# A minibinder against a putative Se/S carrier protein

The target is a putative Se/S carrier protein-like domain-containing protein from Eubacteriales, possibly a single domain of it. The site consists mainly of β-strands and their neighbouring loops.

Target sequence: MPYQETFDILSFRSRQHALHFAQILQDQGIPTQVMSTPKEVAVGCGLSLRFSPYMTGRILPLCRQYNTPVIGCYHVARMGANTIITRIPL

Starting minibinder, 91 residues: VSAALSPHPSERELRELLRALWRIYRRRLGRPSLSFREFASGEIEVVGYEPPDDPDEVAVRMRVRRPDGREDRLRVTARELDEALRRVRRQ

In silico complex, binder last:
């Protein structure tokens, strides 16, 4: 397909914080997926929550409401063999 | 800042970025005959950030994996990106 696959991620340094926030989002009915943090974002082991870009406007306010420590929020776009990652301001 | 990417960039913006990076890559790696199609069909990972106020600071980091398995890593300043984007948009 010429259209690329796109998704947003919220990246965490702590597994505990990632899983806790994932539960908060699940309780709110917001679909997310746990994944390893991309190397381009942070070196070493870490967890991220992947979600639809349409949900980012709901997710970031919740992250602020619960004071969850995060590395950052990123948009990931894949165009054929290409991956482009853009930082989203918190 | 003209080099900044939108938080959720459009397909057009992403293609313009790739064309700008292709121009920079072929010049730096001494590959003037490399076509855009060849470049874009490769495995390219691009980390785009909001460019800093200082045009000489890095705005984009990229990795290009060649078919033979070699990897090229480039750091592109905001100035370099702006110059390349202007050329892409004027063609």
């Amino acid at each position: 397909m010429p259209y690329q696959e796109t998704f947003d991620i919220l990246s965490f340094r702590s597994r505990q914080h990632a899983l806790h926030f994932a539960q908060i989002l699940q309780d709110q009915g917001i679909p997310t997926q746990v994944m390893s943090t991309p190397k381009e974002v942070a070196v070493g082991c870490g967890l991220s929550l992947r979600f639809s870009p349409y949900m980012t406007g709901r997710i970031l306010p919740l992250c602020r409401q619960y004071n969850t420590p995060v590395i950052g929020c990123y948009h990931v776009a894949r165009m054929g063999a290409n991956t482009i990652i853009t930082r989203i301001p918190l | 800042v003209s080099a900044a990417l939108s938080p959720h960039p459009s397909e057009r913006e992403l293609r313009e970025l790739l064309r700008a990076l292709w121009r920079i890559y072929r010049r730096r790696l001494g590959r003037p005959s490399l076509s855009f199609r060849e470049f874009a069909s490769g495995e390219i990972e691009v980390v785009g950030y909001e460019p800093p106020d200082d045009p000489d600071e890095v705005a984009v980091r990229m990795r290009v994996r060649r078919p033979d398995g070699r990897e090229d890593r480039l750091r592109v300043t905001a100035r370099e990106l702006d110059e390349a984007l202007r050329r892409v948009r004027r063609q």

Every structure and binding effect here is computed, not measured.

At the start, binder Ile44, Val46 and Gly48 pair their backbone with the target strand at Thr83 and Ile85. Leu14, Leu17 and Leu18 of the binder's first helix gather around target Ile84, while the binder's N-terminal loop reaches target Asp8, His75, Ile88 and Pro89. Each round modifies the best design so far and is compared with it.

## The first helix, N-terminal loop and first strand

Round 1 changes arginine 15 to proline, leucine 17 to serine and arginine 61 to alanine, and predicted binding is reduced. The variant cannot be placed reliably on the target. Proline may disturb the first helix, and serine removes a hydrophobic partner of target Ile84, but neither effect is isolated.

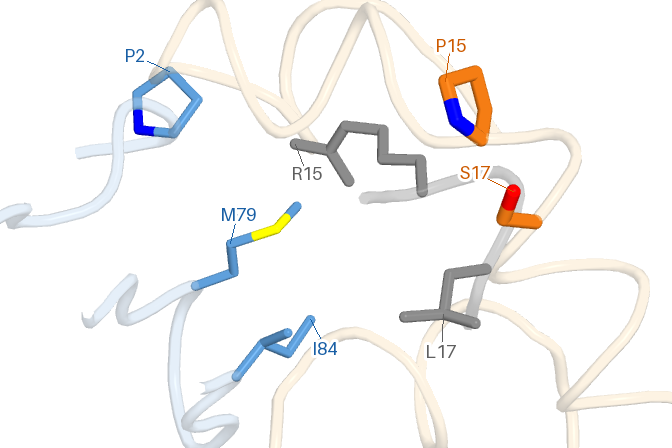
Arginine 15 to proline and leucine 17 to serine, overlaid on the earlier pose, with old side chains gray, new ones orange, and target Pro2, Met79 and Ile84 blue. Dashes in these pictures mark polar contacts in a single prediction; a bond that most other predictions lack is treated as absent in the text.

In round 2, isoleucine 44 to threonine leaves predicted binding unchanged. The backbone still pairs with target Thr83, and threonine hydrogen-bonds to target Asn82 without isoleucine's packing there, apparently an even trade. Isoleucine stays.

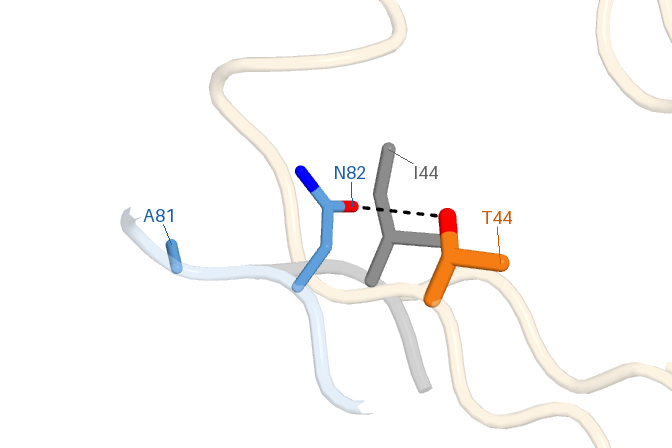
Isoleucine 44 to threonine, beside target Ala81 and Asn82.

Round 3 combines leucine 14 to proline with isoleucine 44 to valine and is expected to hurt. No dependable complex emerges. Binder Leu14 had rested against target Met79 and Ile84, and I suspect the proline, which cannot donate a helical hydrogen bond.

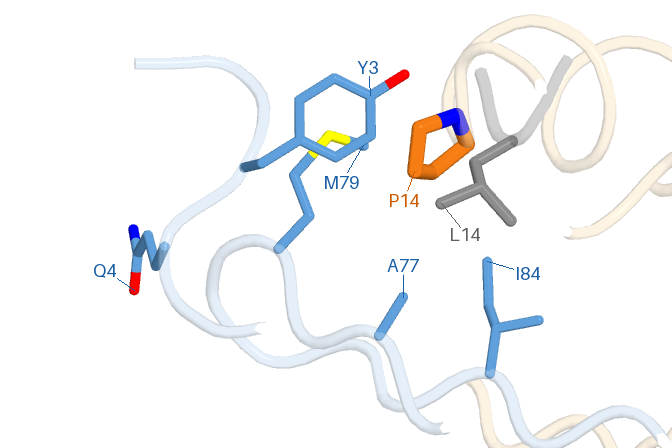
Leucine 14 to proline, with target Met79 and Ile84.

Computed binding goes down in round 4, with glutamate 11 to alanine and leucine 18 to glycine. The binding geometry is uncertain, but glycine removes a side chain that covered target Ile84 and may loosen the helix.

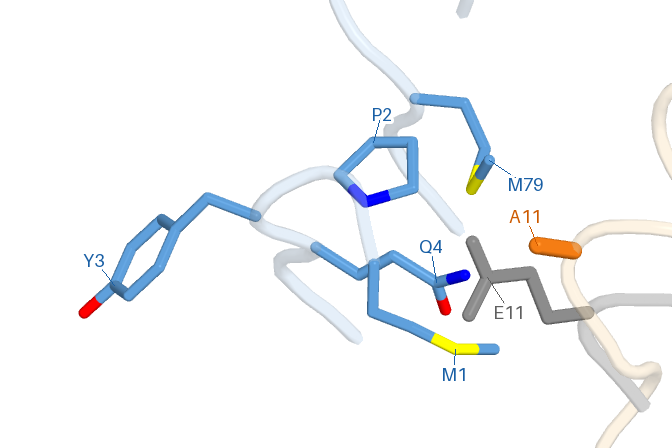
Glutamate 11 to alanine, near target Tyr3, Gln4 and Met79.

Round 5 takes glutamate 11 to threonine, leucine 14 to phenylalanine and leucine 17 to tryptophan, which is computed to be unfavorable. Two aromatic rings might crowd target Ile84 where the leucines sat, though there is no trustworthy structure to confirm it.

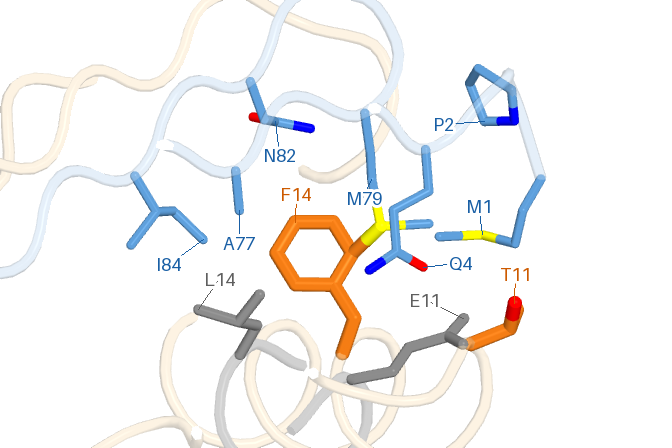
Leucine 14 to phenylalanine and glutamate 11 to threonine, with target Gln4, Met79 and Ile84.

Proline 7 to leucine and proline 9 to asparagine, in round 6, are predicted to impair binding. These loop prolines had lain against target Pro89 and His75, respectively. The variant's placement is uncertain, perhaps because their rings helped hold the loop in shape.

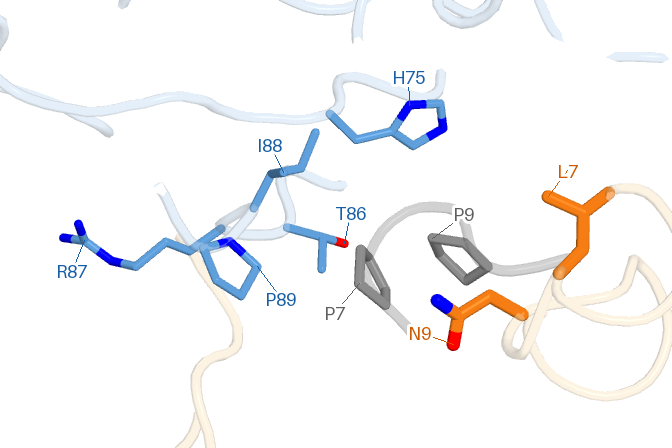
Proline 7 to leucine and proline 9 to asparagine, overlaid on the earlier pose near target His75 and Pro89.

Round 7 changes only glutamate 11 to leucine, and predicted binding is reduced. The glutamate merely grazed the target's N-terminus and Met79, and the variant has no reliable pose, so contacts do not explain this result.

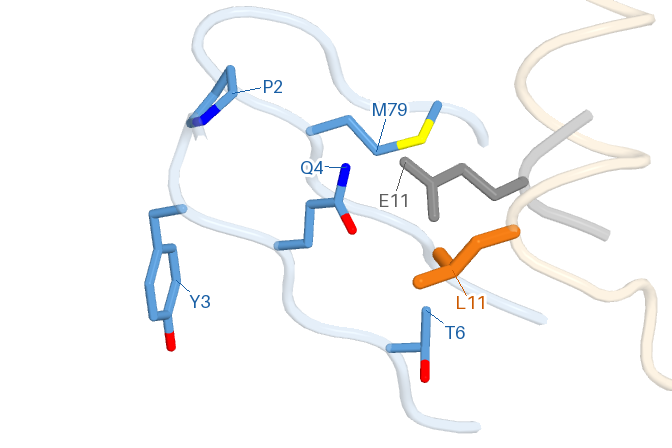
Glutamate 11 to leucine, near target Tyr3, Gln4 and Met79.

In round 8, proline 7 to isoleucine, leucine 14 to glycine and arginine 15 to lysine are expected to hurt. The complex is again poorly defined. Losing a loop proline and adding a helical glycine could both make the binder more flexible.

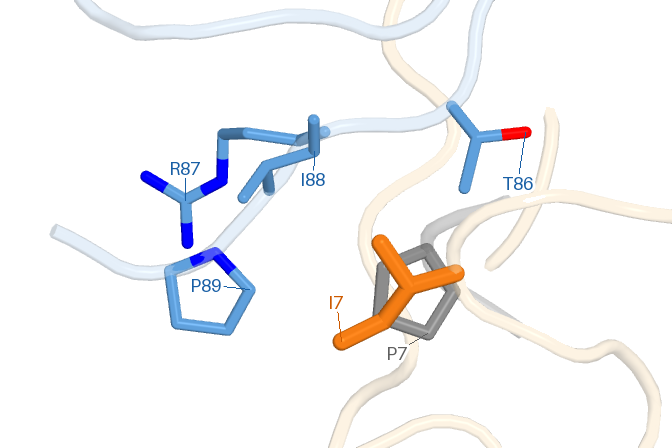
Proline 7 to isoleucine, beside target Ile88 and Pro89.

## The paired strand and its surroundings

Round 9 changes glycine 48 to tyrosine, and computed binding goes up sharply. Glycine paired only with target Ile85. Tyrosine keeps that pairing, extends it to target Arg87 and lies against target Thr86. It favors strand geometry more than glycine does, so it probably steadies the backbone while burying more surface. The replacement is carried forward.

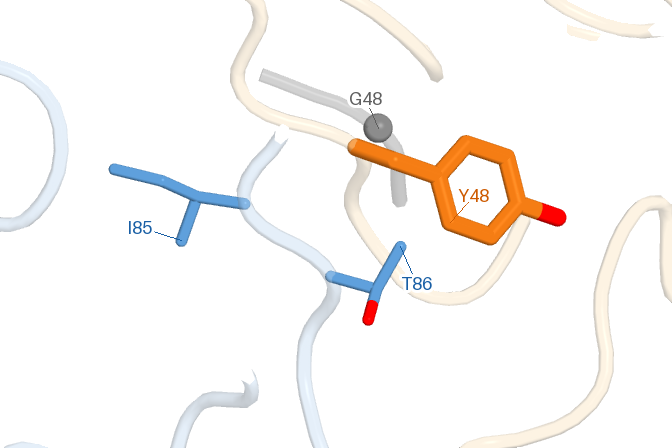
Glycine 48 to tyrosine, with target Ile85 and Thr86.

Round 10 brings glutamate 11 to arginine, glycine 42 to asparagine and glutamate 45 to threonine, together predicted to improve binding. Binder Thr45 rests against target Glu40, plausibly relieving repulsion between two carboxylates. Binder residue 11 touches target Tyr3 before and after, loop residue 42 remains peripheral, and binder Ile44 gains backbone pairing with target Ala81. All three replacements are kept, their separate contributions unknown.

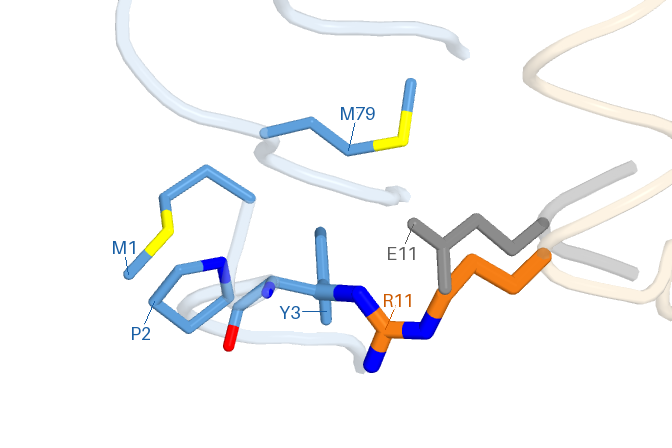
Glutamate 11 to arginine, near target Tyr3 and Met79.

With arginine 73 to aspartate in round 11, predicted binding is unchanged. Neither side chain at this third-strand position makes lasting contact with the target, which may explain why the charge reversal is tolerated. It is not kept.

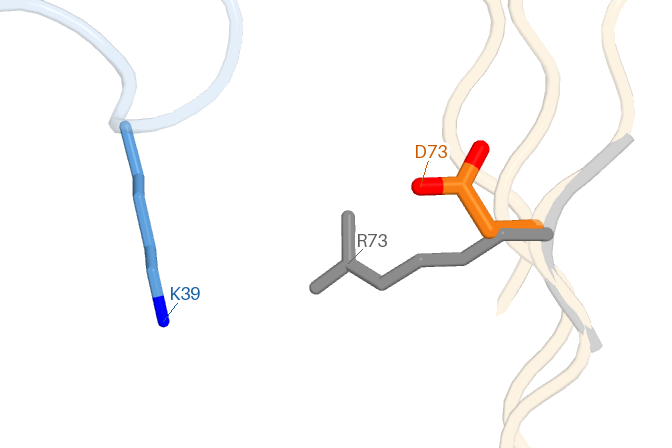
Arginine 73 to aspartate, with target Lys39.

Round 12, proline 9 to leucine, leucine 14 to glutamine and valine 46 to isoleucine, is computed to be unfavorable. Binder Ile46 preserves the strand contacts, while binder Gln14 trades packing against target Met79 for a hydrogen bond to target Gln4. In the loop, residue 9 leaves target His75, and binder His8 bonds to that histidine but loses target Asp8 and Ile88. This loop rearrangement is a plausible cause.

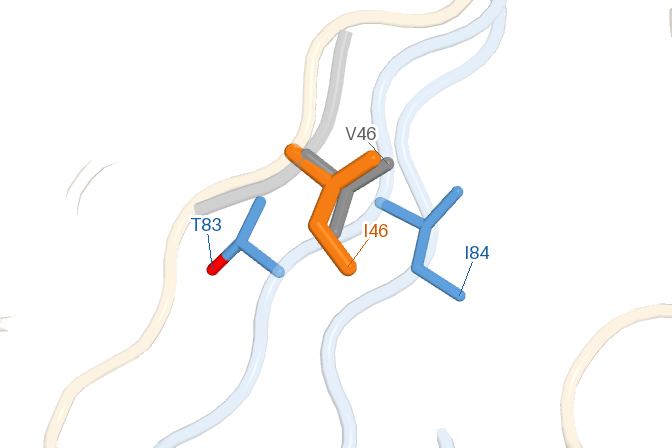
Valine 46 to isoleucine, beside target Thr83 and Ile84.

In round 13, isoleucine 44 to phenylalanine is predicted to impair binding severely. Pairing with target Ala81 and Thr83 survives, but a backbone hydrogen bond to target Asn82 disappears. That modest change hardly explains the size of the loss; the ring may be too bulky here.

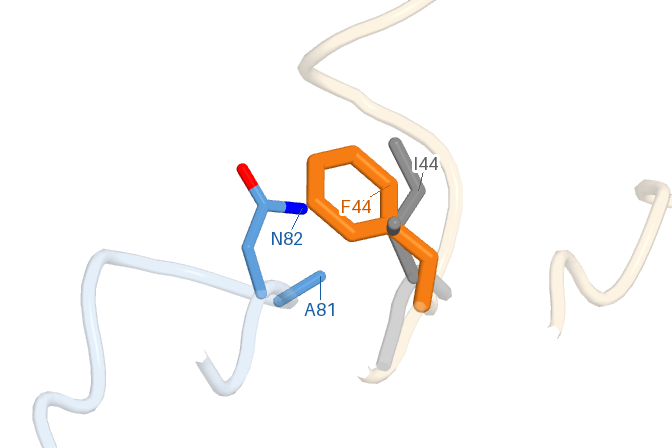
Isoleucine 44 to phenylalanine, beside target Ala81 and Asn82.

Round 14 changes alanine 40 to valine, isoleucine 44 to valine and arginine 75 to alanine, and computed binding holds steady. Binder residue 40, in the second helix, keeps its backbone bond to target Asn82, and binder residue 75 has no stable target contact. Binder Val44 loses the same bond that phenylalanine lost, which points to size or shape as phenylalanine's problem. None is retained.

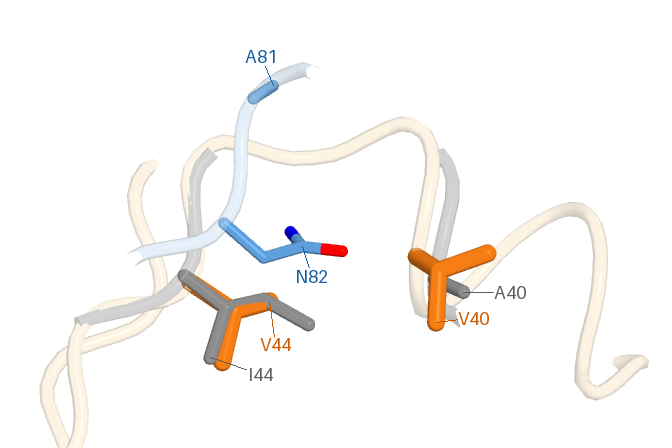
Isoleucine 44 to valine and alanine 40 to valine, with target Ala81 and Asn82.

## The helix face and the strand's ends

Serine 6 to glutamine and arginine 11 to methionine, in round 15, leave predicted binding about the same. Binder residue 6 still only brushes target Thr86, while residue 11 shifts from target Tyr3 to target Met79. A hydrophobic side chain is thus tolerated at binder position 11 in this setting, though neither replacement is kept.

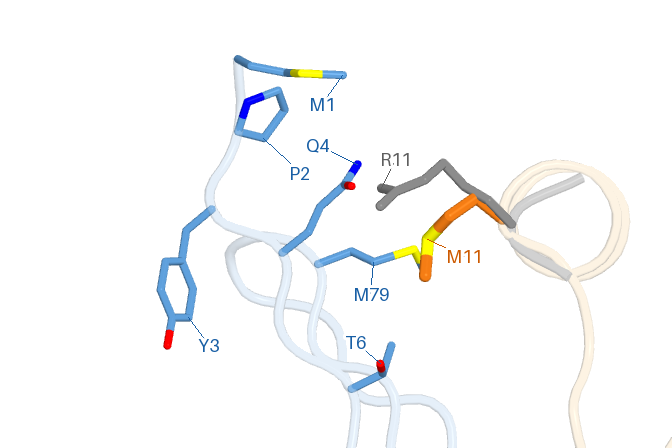
Arginine 11 to methionine, near target Tyr3 and Met79.

Round 16 takes glutamate 43 to isoleucine, glutamate 50 to asparagine and arginine 63 to lysine, and computed binding goes down steeply. Binder Arg63, in the second strand, had formed a salt bridge with target Glu40, which lysine does not maintain. Binder Ile43 now engages target Asn82, while binder Ile44 loses its pairing with target Ala81 and Thr83. Either loss could matter; binder residue 50 stays marginal.

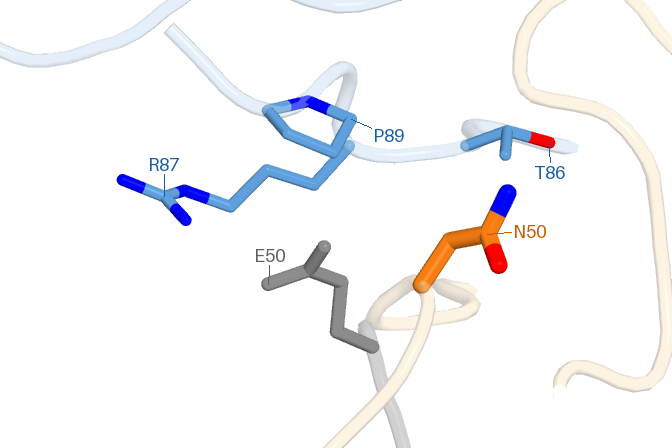
Glutamate 50 to asparagine, near target Thr86, Arg87 and Pro89.

In round 17, leucine 14 to alanine is expected neither to help nor to hurt. Alanine gives up target Ile84, keeps target Met79 and picks up target Tyr3. Leucine stays, but the earlier losses involving this position probably reflect more than its missing bulk.

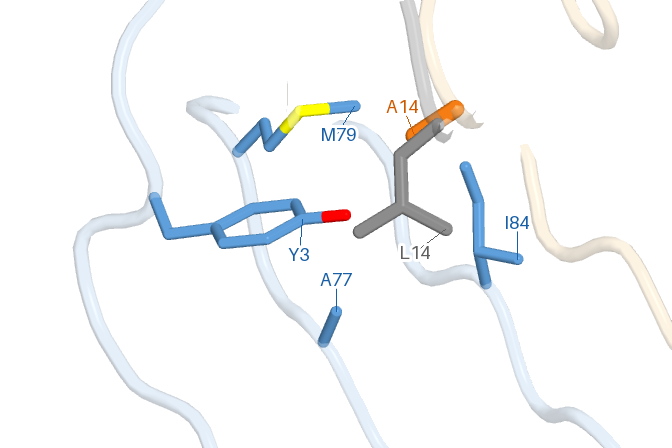
Leucine 14 to alanine, with target Tyr3, Met79 and Ile84.

Round 18 changes tyrosine 49 to glutamate and glutamate 50 to proline, and predicted binding is improved. Binder Glu49 lies against target Arg87 as tyrosine did, now with a complementary charge, although no salt bridge is seen. Binder Pro50 scarcely reaches the target and may stiffen the loop after the strand. Both are kept, and either could be responsible.

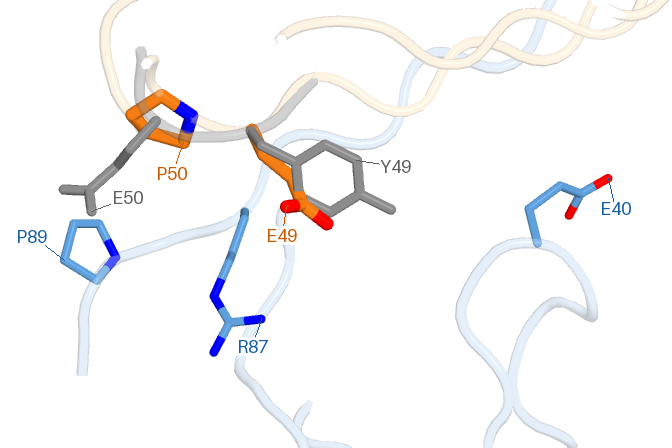
Tyrosine 49 to glutamate and glutamate 50 to proline, with target Glu40, Arg87 and Pro89.

## The whole interface

The best design overall carries Arg11, Asn42, Thr45, Tyr48, Glu49 and Pro50. Its predicted binding is greatly improved over the start, and its interface is modelled with confidence.

Final sequence: VSAALSPHPSRRELRELLRALWRIYRRRLGRPSLSFREFASNEITVVYEPPPDDPDEVAVRMRVRRPDGREDRLRVTARELDEALRRVRRQ

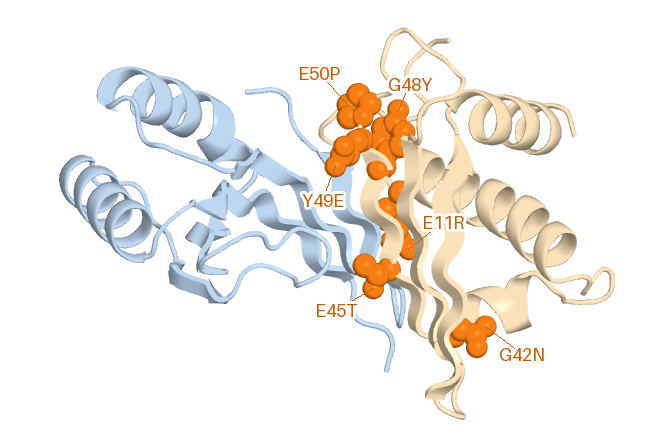
The final complex, with the target pale blue, the binder pale orange and side chains that differ from the start as orange spheres.

The predictions favor a binder strand whose positions 44, 46 and 48 pair with the target from Ala81 to Arg87. They prefer a β-branched residue at 44 and, most clearly, tyrosine over glycine at 48, while Val46 supplies hydrophobic contact with target Ile84. Combined replacements suggest matching the charges alongside: neutral Thr45 and positive Arg63 near target Glu40, and Glu49, followed by proline, near target Arg87.

Around that strand, the favored designs keep an intact helix, with aliphatic side chains at 14 and 18 facing the target's Met79 and Ile84 patch. They also keep the binder's Pro7, His8 and Pro9 loop, its histidine bonded to target Asp8. The predictions argue against phenylalanine at binder position 44 and, less directly, against putting proline, glycine or large aromatics on the helix face or replacing the N-terminal loop's prolines.